# Editing a nanobody against a Lysobacter glycoside hydrolase

The target is a glycoside hydrolase family 25 protein from Lysobacter: MATDGAGEVQGVDVSKYQGTIDFAKIKGAGMTYVFVKATEGITGVDPDYAHNITAAREAGLVVGTYHFYETNDDPSAQFGNFRQHADVKPGDLPPVVDIEVLAKGSRPDLVDDLKSFLAQLEQAYGAKPILYSGVSFANEYLTGFGAYPLWVAEYTSAATPKVPTGWPTWTFWQYSQSGSVAGISGAVDMDRFNGTTAQFDALRIA

The starting nanobody, numbered sequentially along its chain, is: QVQLVESGGGLVQPGRSLRLSCAASGYTIKFLYLAWYRQAPGKQRELVASITDDGITNYADSVKGRFTISRDNGKNTVYLQMNSLKPEDTAVYYCNVGRRRYWGQGTQVTVSS

Backbone model:
Amino acid sequence: MATDGAGEVQGVDVSKYQGTIDFAKIKGAGMTYVFVKATEGITGVDPDYAHNITAAREAGLVVGTYHFYETNDDPSAQFGNFRQHADVKPGDLPPVVDIEVLAKGSRPDLVDDLKSFLAQLEQAYGAKPILYSGVSFANEYLTGFGAYPLWVAEYTSAATPKVPTGWPTWTFWQYSQSGSVAGISGAVDMDRFNGTTAQFDALRIA
Amino acid sequence: QVQLVESGGGLVQPGRSLRLSCAASGYTIKFLYLAWYRQAPGKQRELVASITDDGITNYADSVKGRFTISRDNGKNTVYLQMNSLKPEDTAVYYCNVGRRRYWGQGTQVTVSS
Repeated sequence: MATDGAGEVQGVDVSKYQGTIDFAKIKGAGMTYVFVKATEGITGVDPDYAHNITAAREAGLVVGTYHFYETNDDPSAQFGNFRQHADVKPGDLPPVVDIEVLAKGSRPDLVDDLKSFLAQLEQAYGAKPILYSGVSFANEYLTGFGAYPLWVAEYTSAATPKVPTGWPTWTFWQYSQSGSVAGISGAVDMDRFNGTTAQFDALRIA
Repeated sequence: QVQLVESGGGLVQPGRSLRLSCAASGYTIKFLYLAWYRQAPGKQRELVASITDDGITNYADSVKGRFTISRDNGKNTVYLQMNSLKPEDTAVYYCNVGRRRYWGQGTQVTVSS
């Protein structure tokens, strides 16, 4: 029986930009989970999502589904896009909101909009969504969201990432965008979970 | 709605330098992960250099020590300083923001004696 210690629960995140993926090889390389892009804004749909989410589950990987959030788009319309296309199931990681870009036409109440989006996700899926962001964006706009699990992007050689203001700690860390993993041709984003396997399993949707 | 316009490419001799610029509109780059990619004819587009929102840089092995990525948030512009250019650096160079989400039209760099 393999029992992972802290820092050994690792994964990748993928979208159409990884092309054809062999998820069995990703599993064989020691990855536990994969975050897979589903949707973006009001109308964007990743054309590889349906295949990737199915193939990742079939390979025995724990999956998470993410939405790329557009700050100039209505939050309920974005939720509608996600809800229509995302294939989120019990046993998956909670849905992810990827919020990292400030559009020049952003709606004036970004924080309230994001609260509305997160509430709709939580109501639909029964779990607090994971927030993905960079350090600077999180420090500027996300200081009030520390109750949500944080997936922070910071590509550093340090042992742990910076924790943005308002969070007690990080939950997932995207520590490289230029990783190499069997099963993926070219560069891939590499992720680490902050905790034990038991803590990881406790995040999964009941 | 987001436009990225690369400039600064051209034909140069080996050993010379070029500075590429990418001017962004539609989004402020202050919070963005920024990258330069390149694509030689018949090849896949490959990552050359990246810079995070908090200033951490990464480079492809083939360009380390020769290329420098930088950002000027005030001018909403990202740069690639390319020194000691080699024929194998010949490619169309693209700026990219948002984890491959937004791409410029590209600027040609040709290194030939």

All structures and binding effects described here come from prediction rather than measurement.

## The CDR1 loop

Is leucine in place of the binder's Gly26 a gain-of-affinity edit? No, predicted affinity is essentially unchanged, and glycine stays. Either residue hydrogen-bonds to the target's Lys104, backbone to backbone, and the added side chain finds no partner.

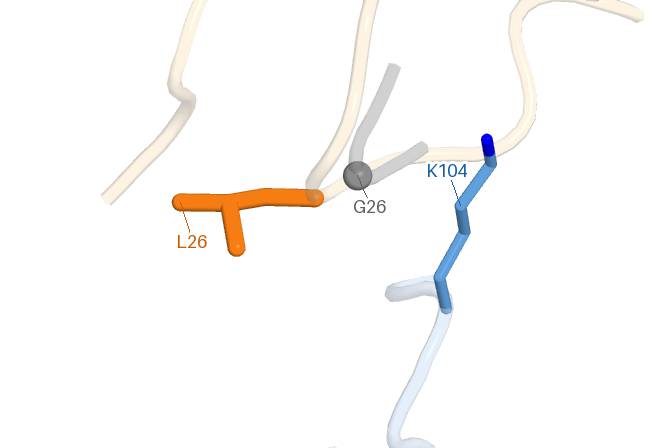
Leucine in place of Gly26 beside the target's Lys104, with the old side chain gray, the new one orange and target residues blue. Each close-up shows one of several predicted models, with close polar atoms joined by dashes; the text follows the consensus of the predictions, so the two can differ.

Does methionine in place of Phe31 weaken or strengthen the association? It weakens it greatly in the model, so phenylalanine stays. The ring rests against the target's Leu102 and a helical patch of Ser136, Phe137, Glu140 and Tyr141. With methionine, the binder cannot be placed reliably. A flexible chain probably covers this partly aromatic surface less well than a flat ring.

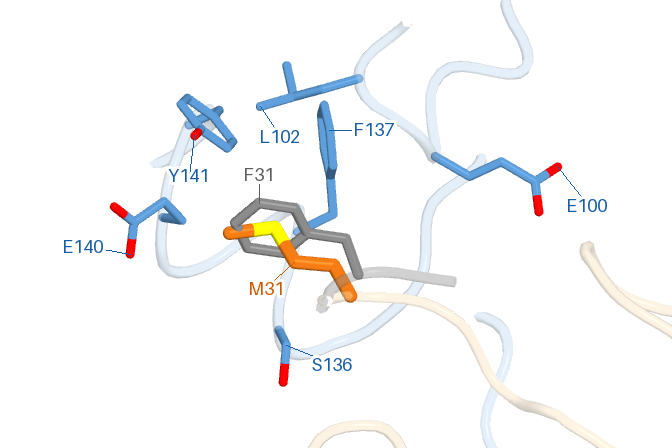
Methionine in place of Phe31, with the target's Leu102, Ser136, Phe137, Glu140 and Tyr141.

With glutamine in place of Tyr27 and threonine in place of CDR2's Ile56, does binding go up, down or stay flat? Far down, by prediction, and both edits are dropped. Tyr27 hydrogen-bonds to the target's Glu70 and lies against Val101, Leu102 and Ala103, while Ile56 touches its Glu154 and Thr156. The variant has no dependable binding arrangement. Both edits remove nonpolar surface, and either could be responsible.

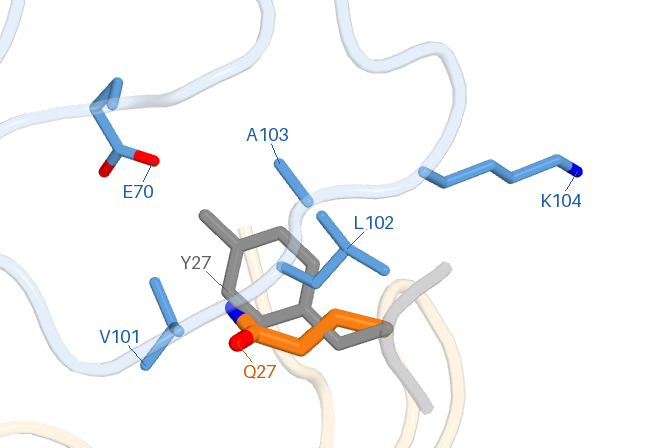
Glutamine in place of Tyr27, with the target's Glu70 and Val101 through Lys104.

## CDR3 and the surface around the target's Val101

If the working design acquires valine in place of Gly98, which way would binding move? Upward, most likely, and the edit is kept. Glycine has no steady partner, whereas valine meets the target's Gln177, and the binder shifts. Its Tyr27 now also presses against the target's Glu70, and its Lys30 forms a salt bridge with Glu140, though its Arg100 nears the like-charged Lys37. Binder residues Tyr33 and Asp53 lose contacts with Gln177 and Ser136, respectively. The gain may reflect this whole rearrangement.

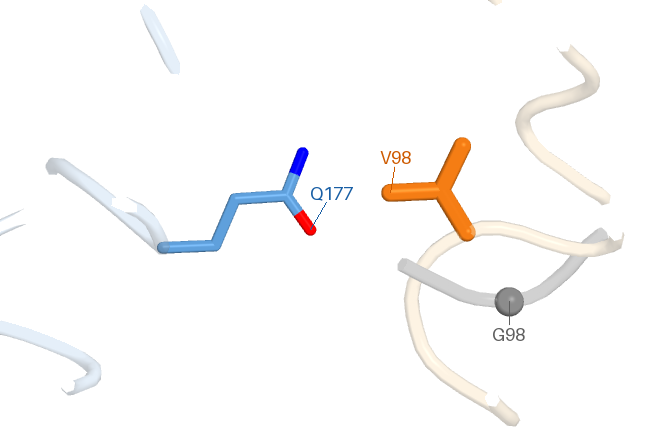
Valine in place of Gly98 near the target's Gln177, with the old binder laid onto the new pose.

Does proline in place of Arg100 improve recognition of the target? Yes, predicted recognition improves greatly, and proline joins the working design. Arginine pairs with the target's Glu40 and touches Phe68, but sits near the positive Lys37. Proline nestles against the target's Phe68, Glu100 and Val101. The binder's Val98 gains a backbone hydrogen bond to Gln177, while its Arg101 leaves Tyr17. A snug nonpolar fit, less repulsion and a stiffer loop plausibly outweigh the lost salt bridge.

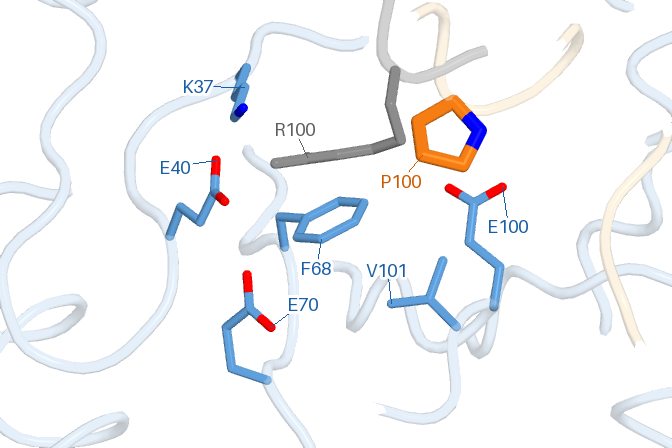
Proline in place of Arg100, with the target's Lys37, Glu40, Phe68, Glu100 and Val101.

Is tryptophan in place of Tyr27 a gain-of-affinity edit? No, computed affinity stays about level, and tyrosine remains. Tryptophan preserves the hydrogen bond to the target's Glu70 and the contacts with Val101 and Ala103. It trades packing against Glu70 for Phe68, and the binder's Lys30 loses its salt bridge. Either aromatic hydrogen-bond donor seems to suit this spot.

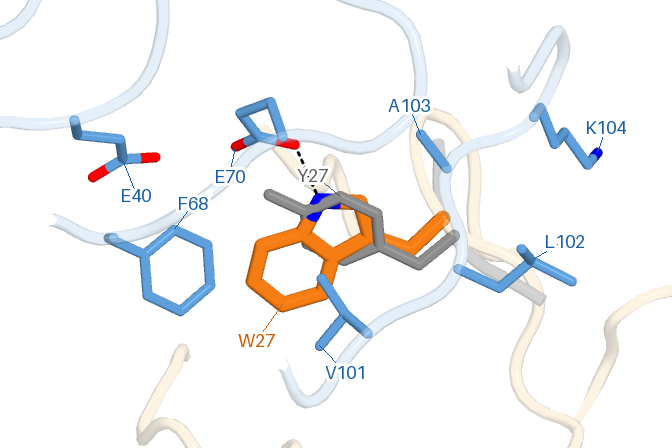
Tryptophan in place of Tyr27, with the target's Phe68, Glu70, Val101 and Ala103.

Do proline in place of Arg99 and arginine in place of Pro100 weaken or strengthen the association? The pair is predicted to weaken it sharply and is discarded. Arg99 forms a salt bridge with the target's Glu100 and lies along Ala153 and Tyr155; proline there only grazes Glu100 and Asp189. The binder shifts, and its Val98 loses the hydrogen bond to Gln177. The new arginine reaches the target's Gln177, Ala187 and Asp189, rather than the patch that Pro100 covers. Keeping the same two residues evidently matters less than where each points.

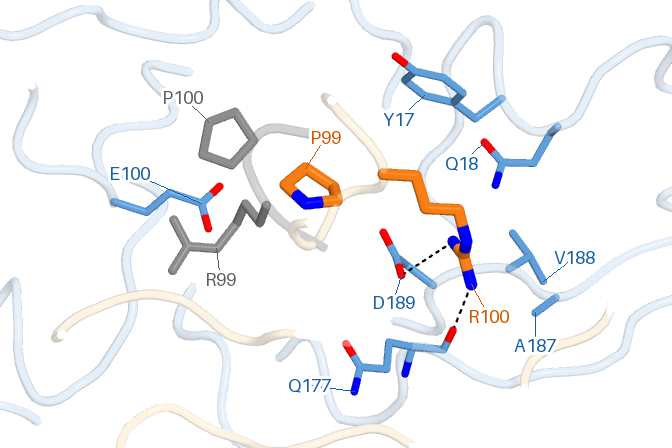
Proline in place of Arg99 and arginine in place of Pro100 near the target's Glu100, Gln177 and Asp189, with the old binder laid onto the new pose.

## The edges of CDR1

Up, down or flat: how does phenylalanine in place of Tyr33 affect binding? Flat in the model, so the edit is set aside. Tyrosine only brushes the target's Glu154, and phenylalanine has no lasting contact, suggesting that the hydroxyl contributes little. Elsewhere, the binder's Arg101 gains contact with Gln177, and its Lys30 lets go of Glu140.

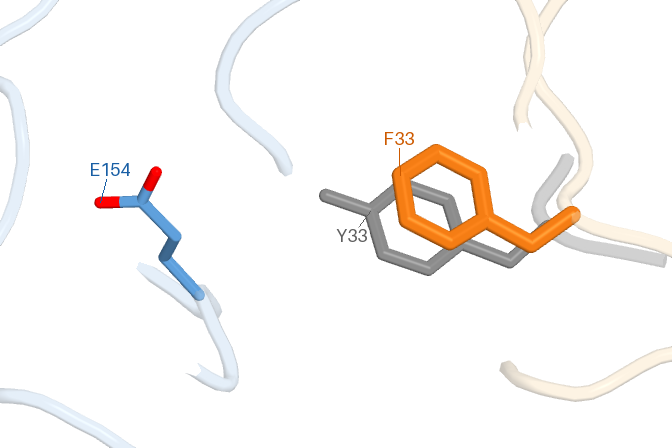
Phenylalanine in place of Tyr33, near the target's Glu154.

If the working design takes tyrosine in place of Thr28 and aspartate in place of CDR3's Tyr102, where would binding move? Probably nowhere, and neither is adopted. Tyr28 keeps the backbone pairing with the target's Leu102 and spreads onto Ala103 and Lys104, but loses threonine's additional hydrogen bond. The binder's Tyr102 only skims Glu40 and Phe68, and aspartate holds no contact. Its Ala24 gains a backbone hydrogen bond to Lys104, while the Lys30 bridge goes. Gains and losses may cancel.

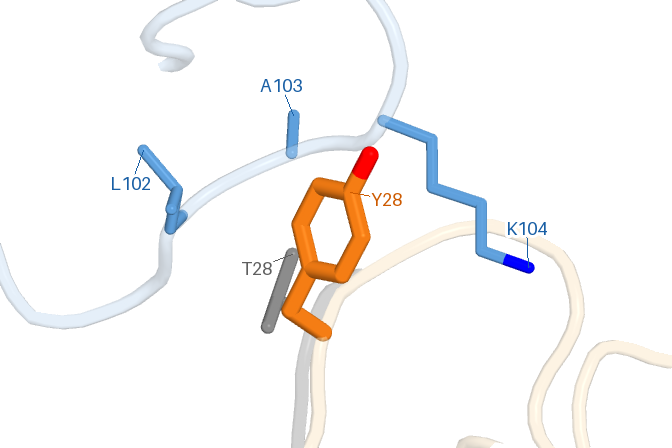
Tyrosine in place of Thr28, with the target's Leu102, Ala103 and Lys104.

Do leucine in place of Gly26 and valine in place of Thr28 improve recognition? Yes, modelled recognition improves, and both carry forward. The backbone bonds to the target's Lys104 and Leu102 persist, and valine still leans on Leu102, without threonine's extra hydrogen bond. A nonpolar side chain may suit that leucine better. Leu26 alone made little difference earlier, which hints at valine, but valine is never tested alone.

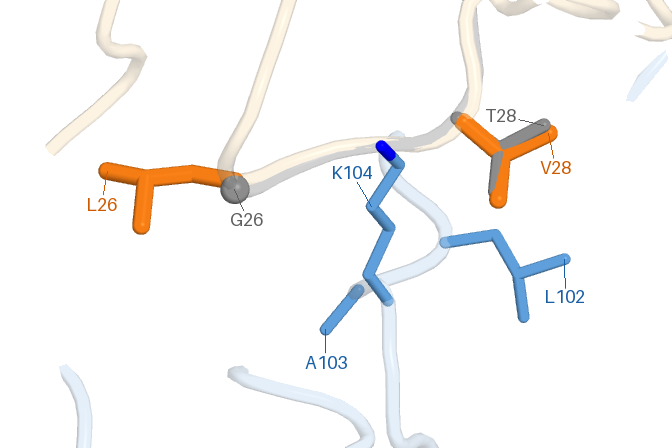
Valine in place of Thr28 and leucine in place of Gly26, with the target's Leu102, Ala103 and Lys104.

## Around the target's Tyr155 and Gln177

Is histidine in place of Arg99 a gain-of-affinity edit? No, it reduces predicted affinity, and arginine stays. Histidine hydrogen-bonds to the target's Glu100 and Tyr132 and rests on the latter, but gives up the salt bridge and the contacts with Ala153 and Tyr155. The binder's Tyr33 picks up Tyr155, while its Val98 loses the bond to Gln177. Shorter and mostly uncharged, histidine is probably a poorer partner for the glutamate.

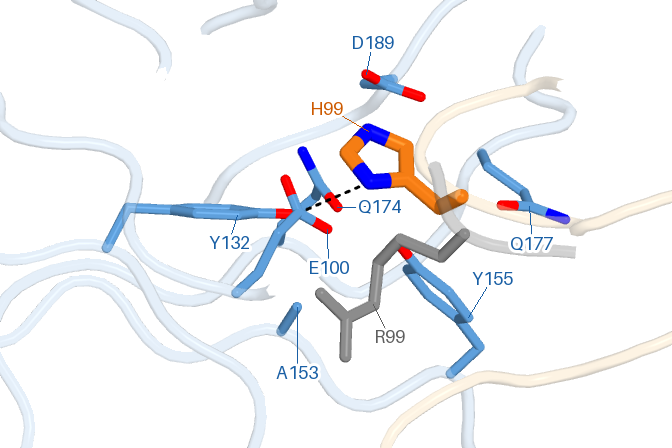
Histidine in place of Arg99, with the target's Glu100, Tyr132, Ala153 and Tyr155.

Does aspartate in place of Tyr33 weaken or strengthen the association? It strengthens the computed association and enters the working design. Neither residue touches the target steadily, and the binder's Lys30 loses its bridge to Glu140, so the contacts do not explain the gain.

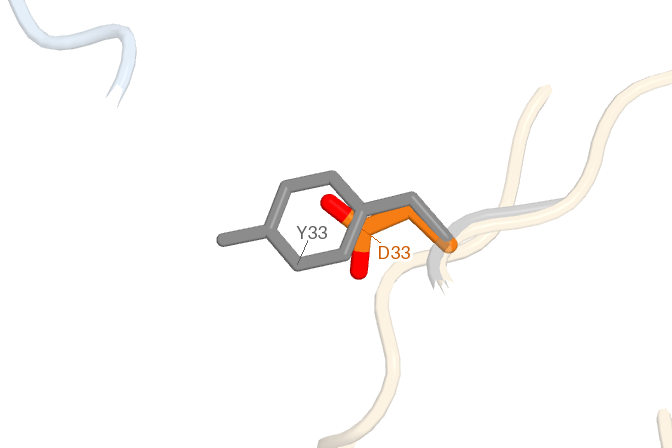
Aspartate in place of Tyr33, with no target residue close enough to be drawn.

Is binding up, down or flat with threonine in place of Arg99? Steeply down, by prediction, and the edit is dropped. Threonine hydrogen-bonds to the target's Tyr155 and Gln177 but no longer engages Glu100 or Ala153. As with histidine, new hydrogen bonds appear unable to replace arginine's reach and charge.

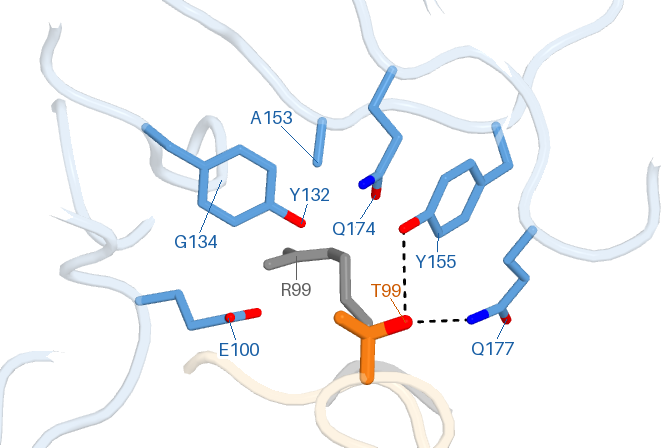
Threonine in place of Arg99, with the target's Glu100, Ala153, Tyr155 and Gln177.

Given threonine in place of Pro100 and glutamine in place of Arg101, which way would binding move? Far downward, most likely, so both originals remain. Pro100 fits against the target's Phe68, Glu100 and Val101, and Arg101 touches and hydrogen-bonds to Gln177. The variant yields no trustworthy placement. A looser loop or the lost charge could be the cause, but the edits cannot be separated.

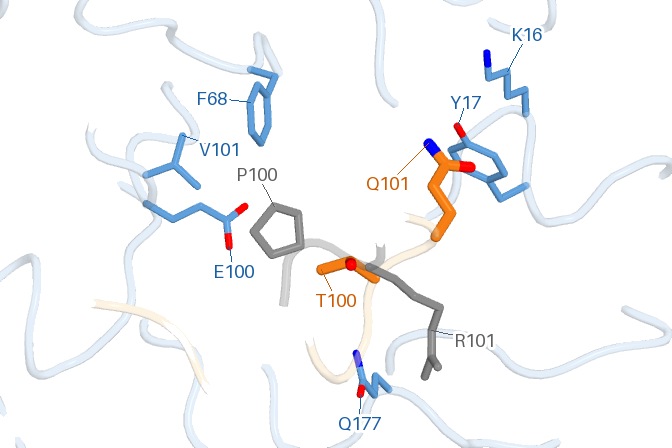
Threonine in place of Pro100 and glutamine in place of Arg101 near the target's Phe68, Val101 and Gln177, with the variant laid onto the earlier design's pose.

## Beside the target's Lys104 and Ser136

Do phenylalanine in place of Leu26 and asparagine in place of CDR2's Asp53 improve recognition? No, predicted recognition is about the same, and the working design stands. Phenylalanine keeps the backbone bond to the target's Lys104 and adds contact with Asn72 and Ala103. Asparagine loses aspartate's hydrogen bond to the target's Ser136 and only brushes it. The effects may offset each other, or both may be small.

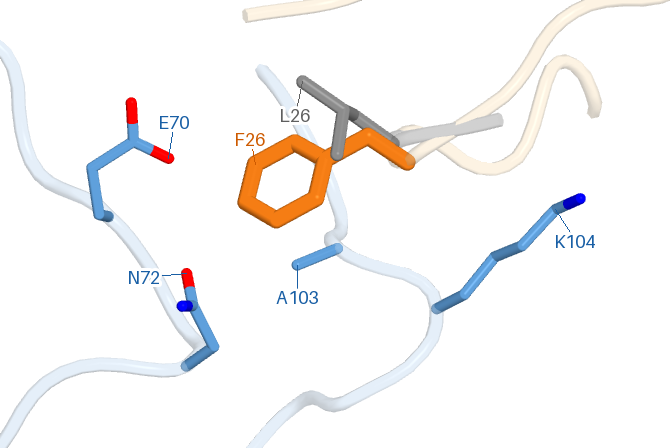
Phenylalanine in place of Leu26, with the target's Asn72, Ala103 and Lys104.

## What the target asks of a binder

The best design carries Leu26, Val28, Asp33, Val98 and Pro100, and is predicted to bind far better than the start: QVQLVESGGGLVQPGRSLRLSCAASLYVIKFLDLAWYRQAPGKQRELVASITDDGITNYADSVKGRFTISRDNGKNTVYLQMNSLKPEDTAVYYCNVVRPRYWGQGTQVTVSS

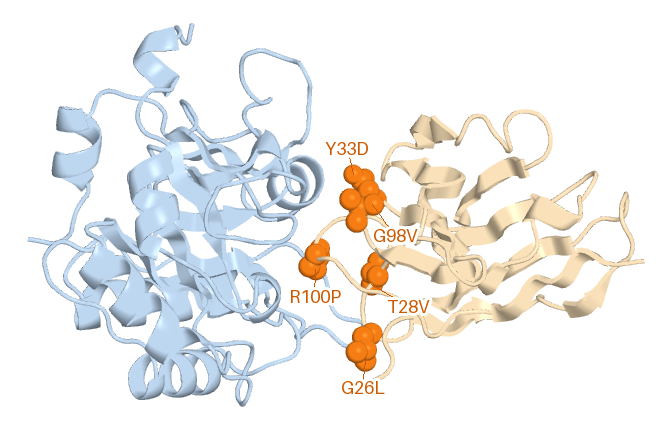
The final complex, with the target pale blue, the binder pale orange and side chains that differ from the start as orange spheres.

In CDR1, the predictions favor backbone pairing from positions 26 and 28 to the target's Lys104 and Leu102, with latitude in the side chains and leucine plus valine preferred. Position 27 suits an aromatic that can hydrogen-bond to the target's Glu70, and position 31 a phenylalanine against the helical patch around Phe137. Aspartate is favored at 33, for reasons that remain unclear.

In CDR3, they favor valine at 98 beside the target's Gln177, a long positive side chain at 99 for its Glu100, and compact, rigid proline at 100 against its Phe68 and Val101. Arg101, also bonded to Gln177, is worth retaining, though it is never changed alone.

The predictions argue against shortening or neutralizing Arg99, putting methionine at 31, returning arginine to 100, or making the paired polar changes at 27 and 56 or at 100 and 101. Extra bulk at 26 through 28 brings new contacts but no clear predicted gain.